# Nanobody design review: polymerase nucleotidyl transferase domain-containing protein

The target is a polymerase nucleotidyl transferase domain-containing protein, or possibly one domain of it: MWYNAHMVPTLEEISEKVRPVFEKYGVTRARIFGSYARGEARPDSDVDILVSPPPSMGLFEYMDLHEQLEHELGRPVDVVSEGSINKYFRPYIMLDLKLLYEK

The starting nanobody, numbered sequentially along the chain: EVQLLESGGGLVQPGGSLRLSCAASGRTSRIHLLAWFRQAPGKERELVSEIFDSVRINYADSVKGRFTISRDNSKNTLYLQMNSLKPEDTAVYYCNAVRLTFFGDLDYWGQGTLVTVSS

In silico complex, binder last:
């Protein structure tokens, strides 16, 4: 939908759209960070999501997950694995986190 | 691909000031952390200051109150204003940008700009 890409969705709307995708790919928890989490998002803002993926998720599963999330949300999505964040970044990201999905 | 180019280094007397710039070009989207590091002769590279998402700032204890980091997103440029410079601030100063990815992070580094504080 063209008009969905011109509006800033609420976190509740994002959560509803991403739930079936996260269930399909075995993600156990997803949290949002960045401008959406801080209430500073604009219509052209990326959706920054921190996920806890299953241990078996490799490149192809990641690419499928990423593509499906962008399809459902109609906008660019940045997906970061919680296990891949080094401890240097973790304090900064943790300050903004809000829950999107939990199994 | 991200390219970083530092400028603004030079020779200055103790108590003086310099402003360093770091121009970023290429794929600069999704860079959440920008930083200044420095390396003095014979020492390890150390963090000077960093800025996360243009909102969260940290400084090394040795530079607090004297140095100010800032970012101009319209110019894709990171700055370091250095006041009350001391001989121990003499170092090559490096710009660092970090992109977060699903599989880890990617670091980008400039080539450095020399700051010399000497009488």
């Amino acid at each position: 939908m063209w008009y969905n890409a011109h509006m800033v969705p609420t976190l509740e709307e994002i959560s509803e759209k991403v739930r079936p995708v996260f269930e399909k790919y075995g993600v156990t928890r997803a949290r949002i960070f960045g401008s959406y989490a801080r209430g500073e998002a604009r219509p052209d803002s990326d959706v920054d999501i921190l996920v806890s993926p299953p241990p078996s998720m490799g490149l192809f599963e990641y690419m499928d997950l990423h593509e499906q999330l962008e399809h459902e949300l109609g906008r660019p999505v940045d997906v970061v694995s919680e296990g891949s964040i080094n401890k240097y970044f973790r304090p900064y990201i943790m300050l903004d986190l809000k829950l999107l999905y939990e199994k | 691909e991200v390219q970083l180019l530092e400028s603004g280094g030079g020779l200055v007397q103790p108590g003086g000031s310099l402003r360093l710039s770091c121009a970023a070009s290429g794929r600069t989207s999704r860079i959440h952390l920008l930083a200044w590091f420095r390396q003095a002769p014979g020492k390890e590279r150390e963090l000077v200051s960093e800025i996360f998402d243009s909102v969260r700032i940290n400084y090394a204890d040795s530079v607090k109150g004297r140095f100010t980091i800032s970012r101009d997103n319209s110019k894709n440029t990171l700055y370091l204003q250095m006041n009350s410079l001391k001989p121990e601030d003499t170092a090559v100063y490096y710009c660092n940008a970090v992109r977060l990815t699903f599989f880890g992070d990617l670091d980008y580094w400039g080539q450095g700009t020399l700051v010399t504080v000497s009488s």

All structures and binding changes here are computer predictions rather than laboratory measurements.

## Round 1: p.Arg30Leu and p.Phe103Pro

Provided p.Arg30Leu and p.Phe103Pro are present, the binder's hold is predicted to loosen greatly. The starting design remains the reference, meaning the best so far. Its Arg30, in CDR1, forms salt bridges with target Asp46 and Asp78, while Phe103, in CDR3, rests against target Gly58, Leu59 and Tyr62. The variant cannot be placed reliably, perhaps because leucine offers the acids no polar partner and proline removes an aromatic face.

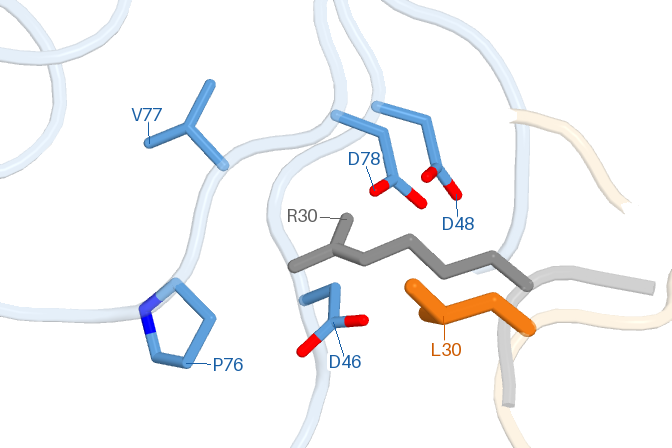
The p.Arg30Leu edit with target Asp46, Asp48 and Asp78, showing the old side chain in gray, the new in orange and target residues in blue. Each close-up shows one of several predicted models, with close polar atoms joined by dashes; the description keeps to bonds found in a majority of the models.

## Round 2: p.Arg56Met and p.Phe103Tyr

With p.Arg56Met and p.Phe103Tyr introduced, predicted affinity falls, and the reference stands. Binder Arg56, in CDR2, lies along target Tyr92 and Leu95 and pairs with Asp96. Methionine preserves a long chain but cannot donate a hydrogen bond to that acid, while tyrosine adds a hydroxyl at a largely nonpolar contact. Either could matter, but the variant's binding geometry is too uncertain to tell.

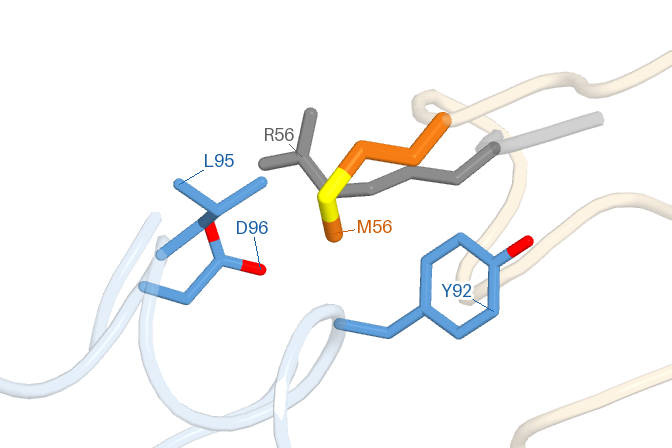
The p.Arg56Met edit with target Tyr92, Leu95 and Asp96.

## Round 3: p.Arg56Pro and p.Phe102Leu

The computed verdict on p.Arg56Pro with p.Phe102Leu is sharply reduced binding, so neither is kept. In the reference, CDR3's Phe102 nestles among target Pro53, Met57, Tyr62, Val79, Val80 and Ser81, with a backbone hydrogen bond to Ser84. No dependable complex emerges for the variant. Leucine may underfill this pocket, and proline is unlikely to reach target Asp96 as arginine does.

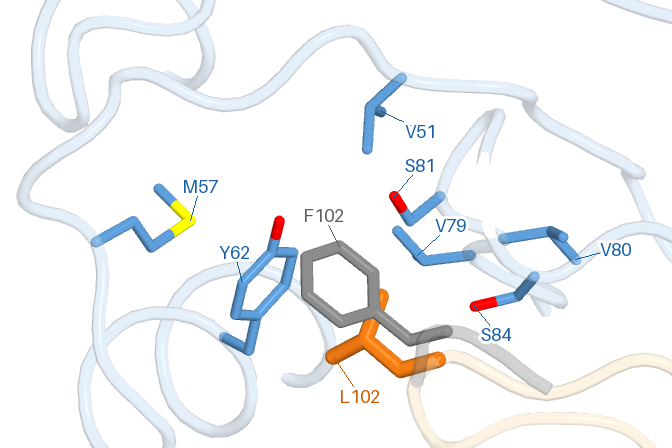
The p.Phe102Leu edit with target Met57, Tyr62, Val79 and Ser84.

## Round 4: p.Leu100Phe and p.Phe102Leu

The complex bearing p.Leu100Phe and p.Phe102Leu is expected to be much looser than with the reference, which stays. Binder Leu100, in CDR3, touches target Val80 and Phe89. The edits merely exchange two hydrophobic side chains, yet leave the binding mode unresolved. This suggests that shape at each position matters more than the loop's overall hydrophobicity.

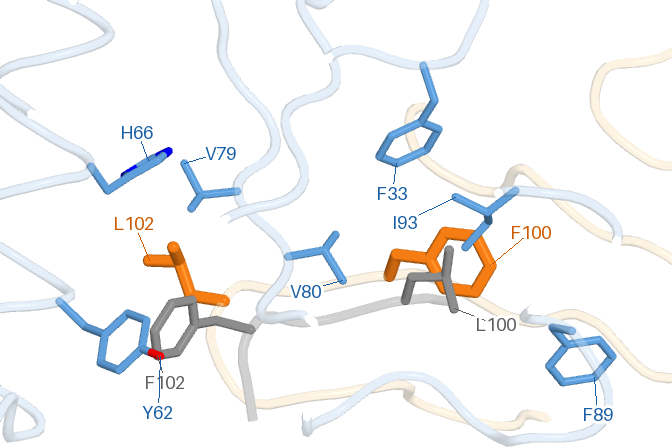
The p.Phe102Leu and p.Leu100Phe edits with target Tyr62, Val80 and Phe89.

## Round 5: p.Phe52Leu and p.Leu100Arg

With p.Phe52Leu and p.Leu100Arg in place, the binder is predicted to underperform the reference by a wide margin, and both are dropped. Binder Phe52, in CDR2, meets target Phe89, Tyr92 and Ile93, adjoining the surface that binder Leu100 covers. The new contacts cannot be established, but shrinking one side chain and charging the other plausibly disrupts this hydrophobic patch.

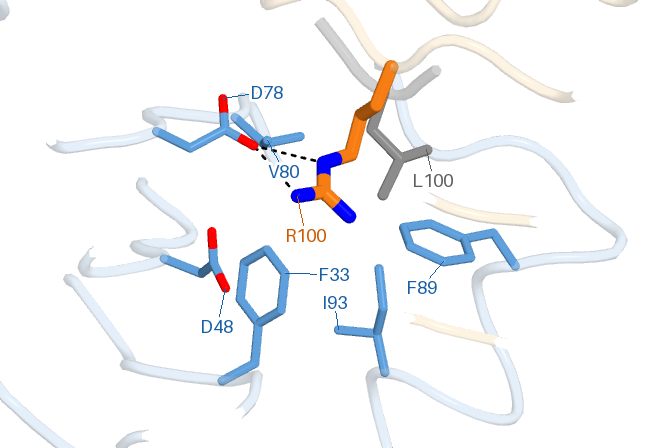
The p.Leu100Arg edit with target Phe33, Val80, Phe89 and Ile93.

## Round 6: p.Leu33Ala and p.Gly104Leu

Versus the reference, the variant with p.Leu33Ala and p.Gly104Leu is predicted to be about as good a binder. In CDR1, Ala33 still touches target Phe89, as leucine does. In CDR3, Gly104 only grazes target Ser84, and Leu104 finds no consistent partner. Both positions seem to tolerate a change in size, but without a gain the reference is unchanged.

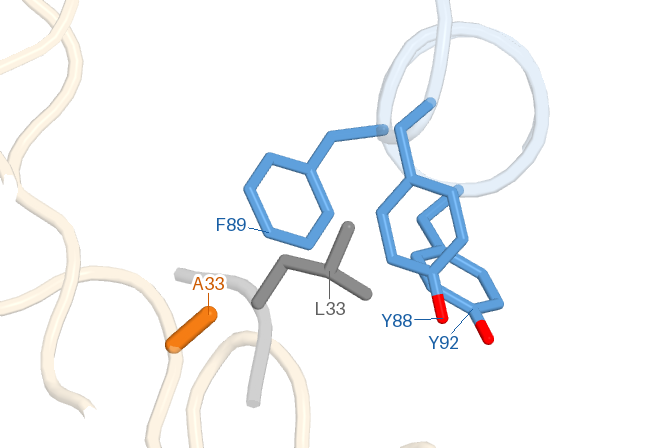
The p.Leu33Ala edit with target Tyr88, Phe89 and Tyr92.

## Round 7: p.Arg56Tyr and p.Asp105Ser

Provided p.Arg56Tyr and p.Asp105Ser are present, the binder's hold is expected to tighten, and this variant becomes the reference. Binder Tyr56 retains target Tyr92 and Leu95, replaces the salt bridge to Asp96 with a hydrogen bond and close packing, and reaches Arg38, which binder Val55 now also touches. In CDR3, Ser105 preserves the hydrogen bond to target Asn86 but gives up packing against Phe89. Tyrosine's broad ring and polar tip offer a plausible explanation, although serine may contribute.

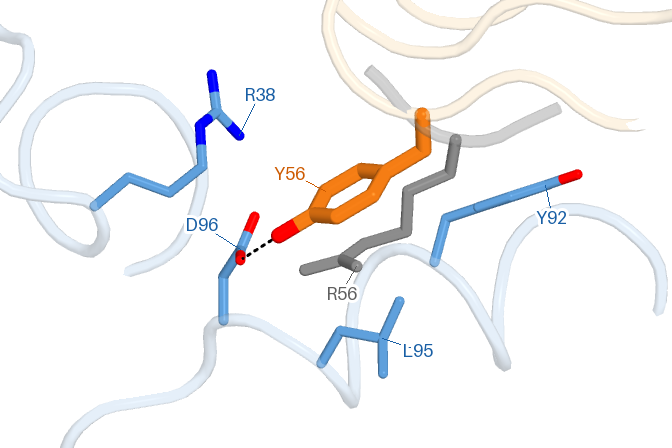
The p.Arg56Tyr edit with target Arg38, Tyr92, Leu95 and Asp96.

## Round 8: p.Arg30Thr and p.Phe103Pro

With p.Arg30Thr and p.Phe103Pro introduced, modelled affinity falls steeply, and neither is retained. The edits remove binder Arg30's salt bridge to target Asp78 and the ring that covers target Gly58, Leu59 and Tyr62. As in round 1, no trustworthy arrangement is found. The shared proline, which restricts the CDR3 backbone, is a natural suspect, though binder position 30 changes both times.

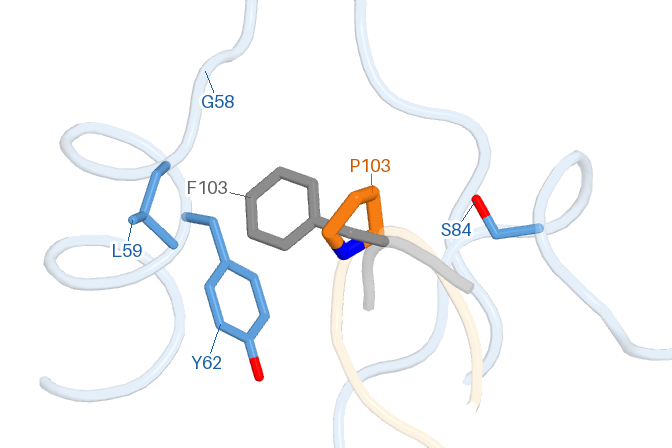
The p.Phe103Pro edit with target Gly58, Leu59 and Tyr62.

## Round 9: p.Arg30Leu and p.Phe103Thr

The predicted verdict on p.Arg30Leu with p.Phe103Thr is reduced binding, leaving the reference in place. Binder Leu30 only brushes target Asp46 and Asp78, and Thr103 abandons phenylalanine's patch for a faint contact with target Ser84. Gains elsewhere, including a backbone hydrogen bond between binder Phe102 and target Ser81, apparently cannot offset the lost polar and aromatic contacts.

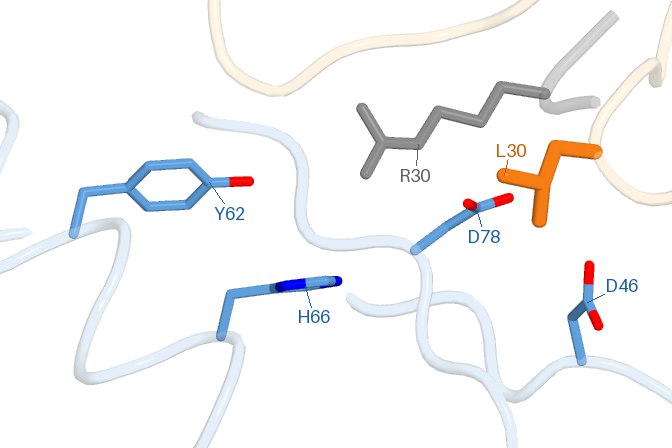
The p.Arg30Leu edit with target Asp46, Tyr62, His66 and Asp78.

## Round 10: p.Arg30Tyr and p.Phe52Val

The complex bearing p.Arg30Tyr and p.Phe52Val is modelled as looser than with the reference, so both are discarded. Binder Tyr30 loses target Asp78 and merely skims Glu70 and Val77. The smaller Val52 keeps target Phe89 and Tyr92 but misses Ile93. The disturbance seems to spread through CDR2: Glu50 stops packing against target Tyr92, Tyr56 leaves target Arg38, and Asp53 approaches the similarly charged target Asp96.

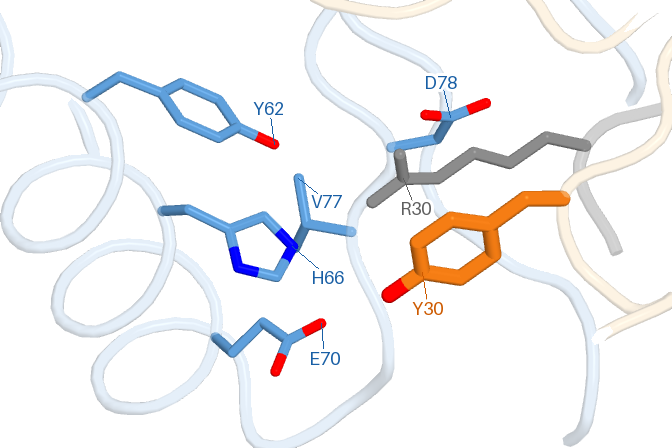
The p.Arg30Tyr edit with target Glu70, Val77 and Asp78.

## Round 11: p.Phe102Met and p.Phe103Arg

With p.Phe102Met and p.Phe103Arg in place, the binder falls far short of the reference in the predictions, and neither carries forward. Binder Met102 reaches only target Tyr62 and Met63, losing most of the pocket and the backbone hydrogen bond to Ser84. Binder Arg103 leaves target Gly58, Leu59 and Tyr62 and scarcely meets Ser84. Flexible chains appear to be poor substitutes for these neighbouring rings.

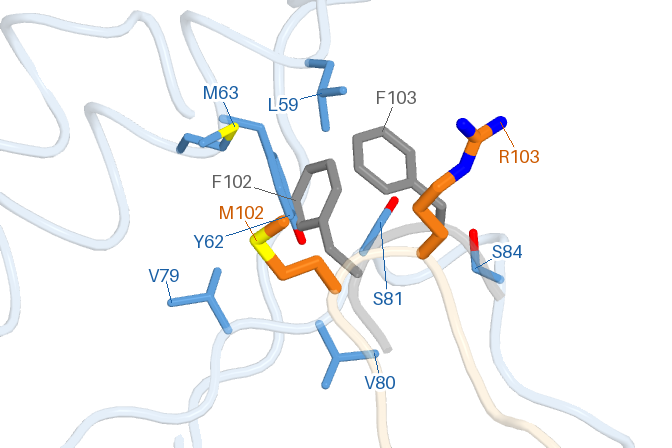
The p.Phe102Met and p.Phe103Arg edits with target Leu59, Tyr62, Met63 and Ser84.

## Round 12: p.Asp53Gly and p.Tyr56Arg

Versus the reference, the variant with p.Asp53Gly and p.Tyr56Arg is expected to be much the weaker binder, and it is set aside. Binder Asp53 forms a salt bridge with target Arg38, against which Tyr56 also rests. Removing the acid while restoring arginine could leave positive charges facing each other. With the variant's placement uncertain, this is conjecture, and neither edit can be blamed alone.

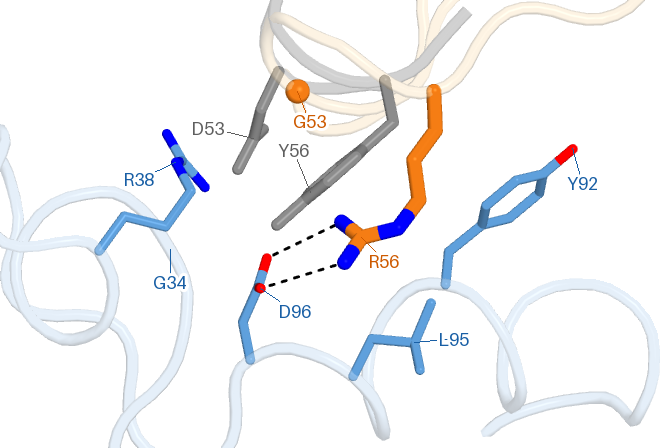
The p.Tyr56Arg and p.Asp53Gly edits with target Arg38, Tyr92 and Asp96.

## Round 13: p.Arg30Ser and p.Ser54Gly

Provided p.Arg30Ser and p.Ser54Gly are present, the modelled hold tightens, and both join the reference. Binder Ser30 replaces the salt bridge to target Asp78 with a hydrogen bond, while CDR2 position 54 has no lasting contact before or after. Binder His32 now meets target Asp48, and Phe102 makes a backbone hydrogen bond with target Val79. In exchange, Leu100 loses target Val80 and Ser105 loses its bond to target Asn86. A compact donor, a more flexible CDR2 or both may let the binder settle differently.

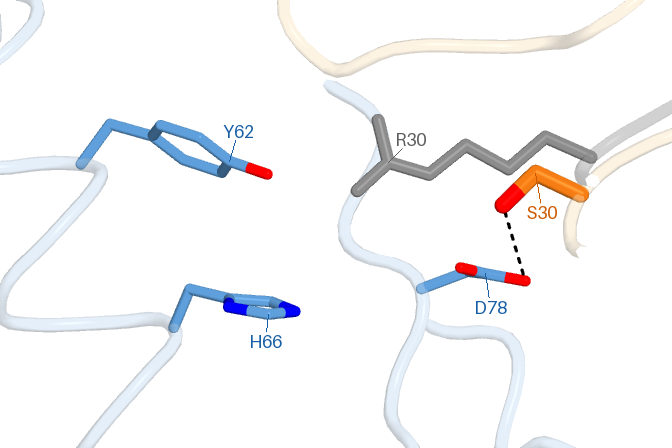
The p.Arg30Ser edit with target Tyr62, His66 and Asp78.

## Round 14: p.Asp53Glu and p.Leu100Phe

With p.Asp53Glu and p.Leu100Phe introduced, computed affinity drops, and the reference stands. Binder Glu53 loses the salt bridge to target Arg38 and lies against Gly34, close to the negative Asp48. Binder Phe100 keeps target Phe89 and trades Phe33 for Val80 and Ile93, while His32 gains a hydrogen bond to target Asp78. Repulsion of the longer acid is a plausible cost, though the bulkier ring may share responsibility.

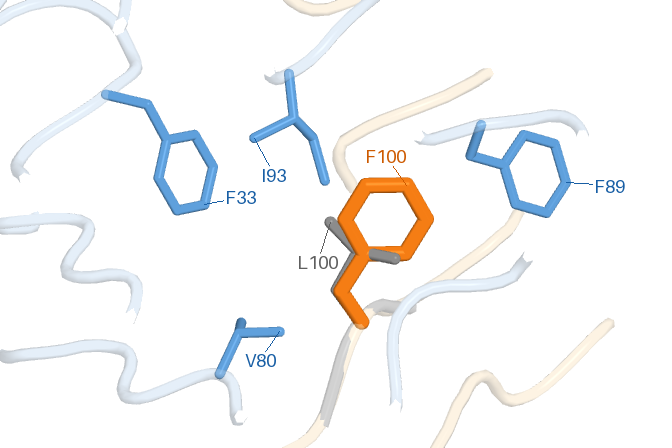
The p.Leu100Phe edit with target Phe33, Val80, Phe89 and Ile93.

## Round 15: p.Ser30Ala and p.Phe103Leu

The verdict on p.Ser30Ala with p.Phe103Leu is weaker predicted binding, so neither is adopted. Lacking a hydroxyl, binder Ala30 loses the hydrogen bond to target Asp78. Binder Leu103 makes a backbone hydrogen bond to target Ser84 but no longer covers Leu59 and Tyr62. Neighbouring Phe102 loses target Met57 and switches a backbone bond from Val79 to Ser81, suggesting that CDR3 slips.

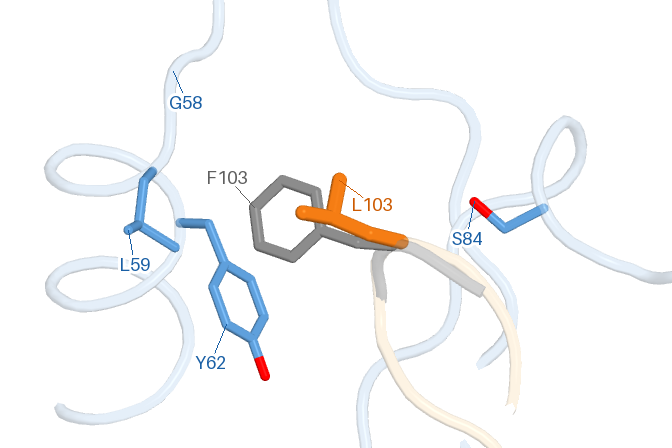
The p.Phe103Leu edit with target Leu59, Tyr62 and Ser84.

## Round 16: p.Asp53Gly and p.Ser105Pro

The complex bearing p.Asp53Gly and p.Ser105Pro is predicted to be tighter than with the reference, and both are kept. Binder Gly53 holds target Arg38 through a backbone hydrogen bond instead of a salt bridge. Binder Pro105 sits against target Phe89, which serine hardly reaches, and may stiffen CDR3. Binder Ser30 adds a hydrogen bond to target Asp46, His32 shifts its packing from target Asp48 to Asp78, and Leu100 moves from target Phe33 to Val80. The contrast with round 12 suggests that glycine's effect depends on context, possibly on keeping Tyr56.

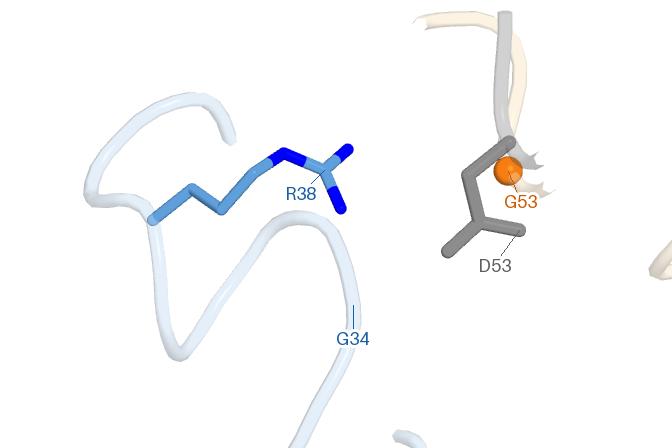
The p.Asp53Gly edit with target Gly34 and Arg38.

## Combined edits: p.Arg30Ser, p.Asp53Gly, p.Ser54Gly, p.Arg56Tyr and p.Asp105Pro

The round 16 design is the best overall. It is predicted to bind far better than the starting nanobody, with moderate confidence in its modelled interface.

Its sequence is: EVQLLESGGGLVQPGGSLRLSCAASGRTSSIHLLAWFRQAPGKERELVSEIFGGVYINYADSVKGRFTISRDNSKNTLYLQMNSLKPEDTAVYYCNAVRLTFFGPLDYWGQGTLVTVSS

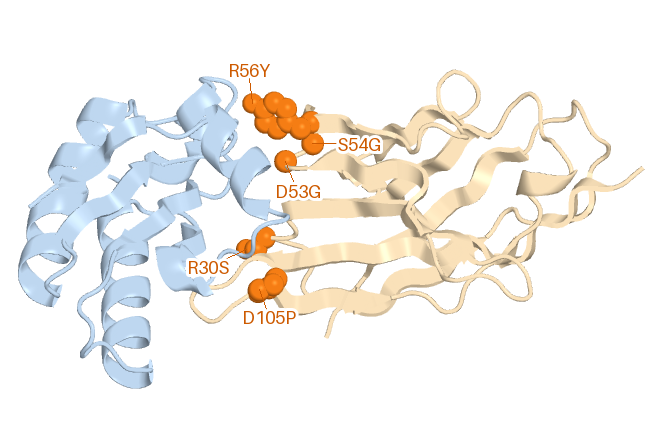
The whole final complex, with the target pale blue, the binder pale orange and side chains that differ from the start as orange spheres.

## What this target wants from a binder

The predictions favor a hydrophobic core built on CDR3: Phe102 in the pocket around target Met57, Tyr62 and Val79, Phe103 over target Leu59 and Tyr62, and Leu100 against target Val80, Phe89 and Ile93. Binder Phe52 extends this surface to target Tyr92, and Pro105 adds cover on target Phe89.

Around that core, they favor uncharged hydrogen-bonding groups: a small Ser30 for target Asp46 and Asp78, and an aromatic Tyr56 that spans target Arg38, Tyr92 and Leu95 while bonding to Asp96. Alongside Tyr56, glycine suits binder positions 53 and 54.

They argue against replacing binder Phe52, Leu100, Phe102 or Phe103, against nonpolar or aromatic residues at position 30, and against a longer acid at position 53. Because every edit comes paired with another, each of these preferences remains an inference.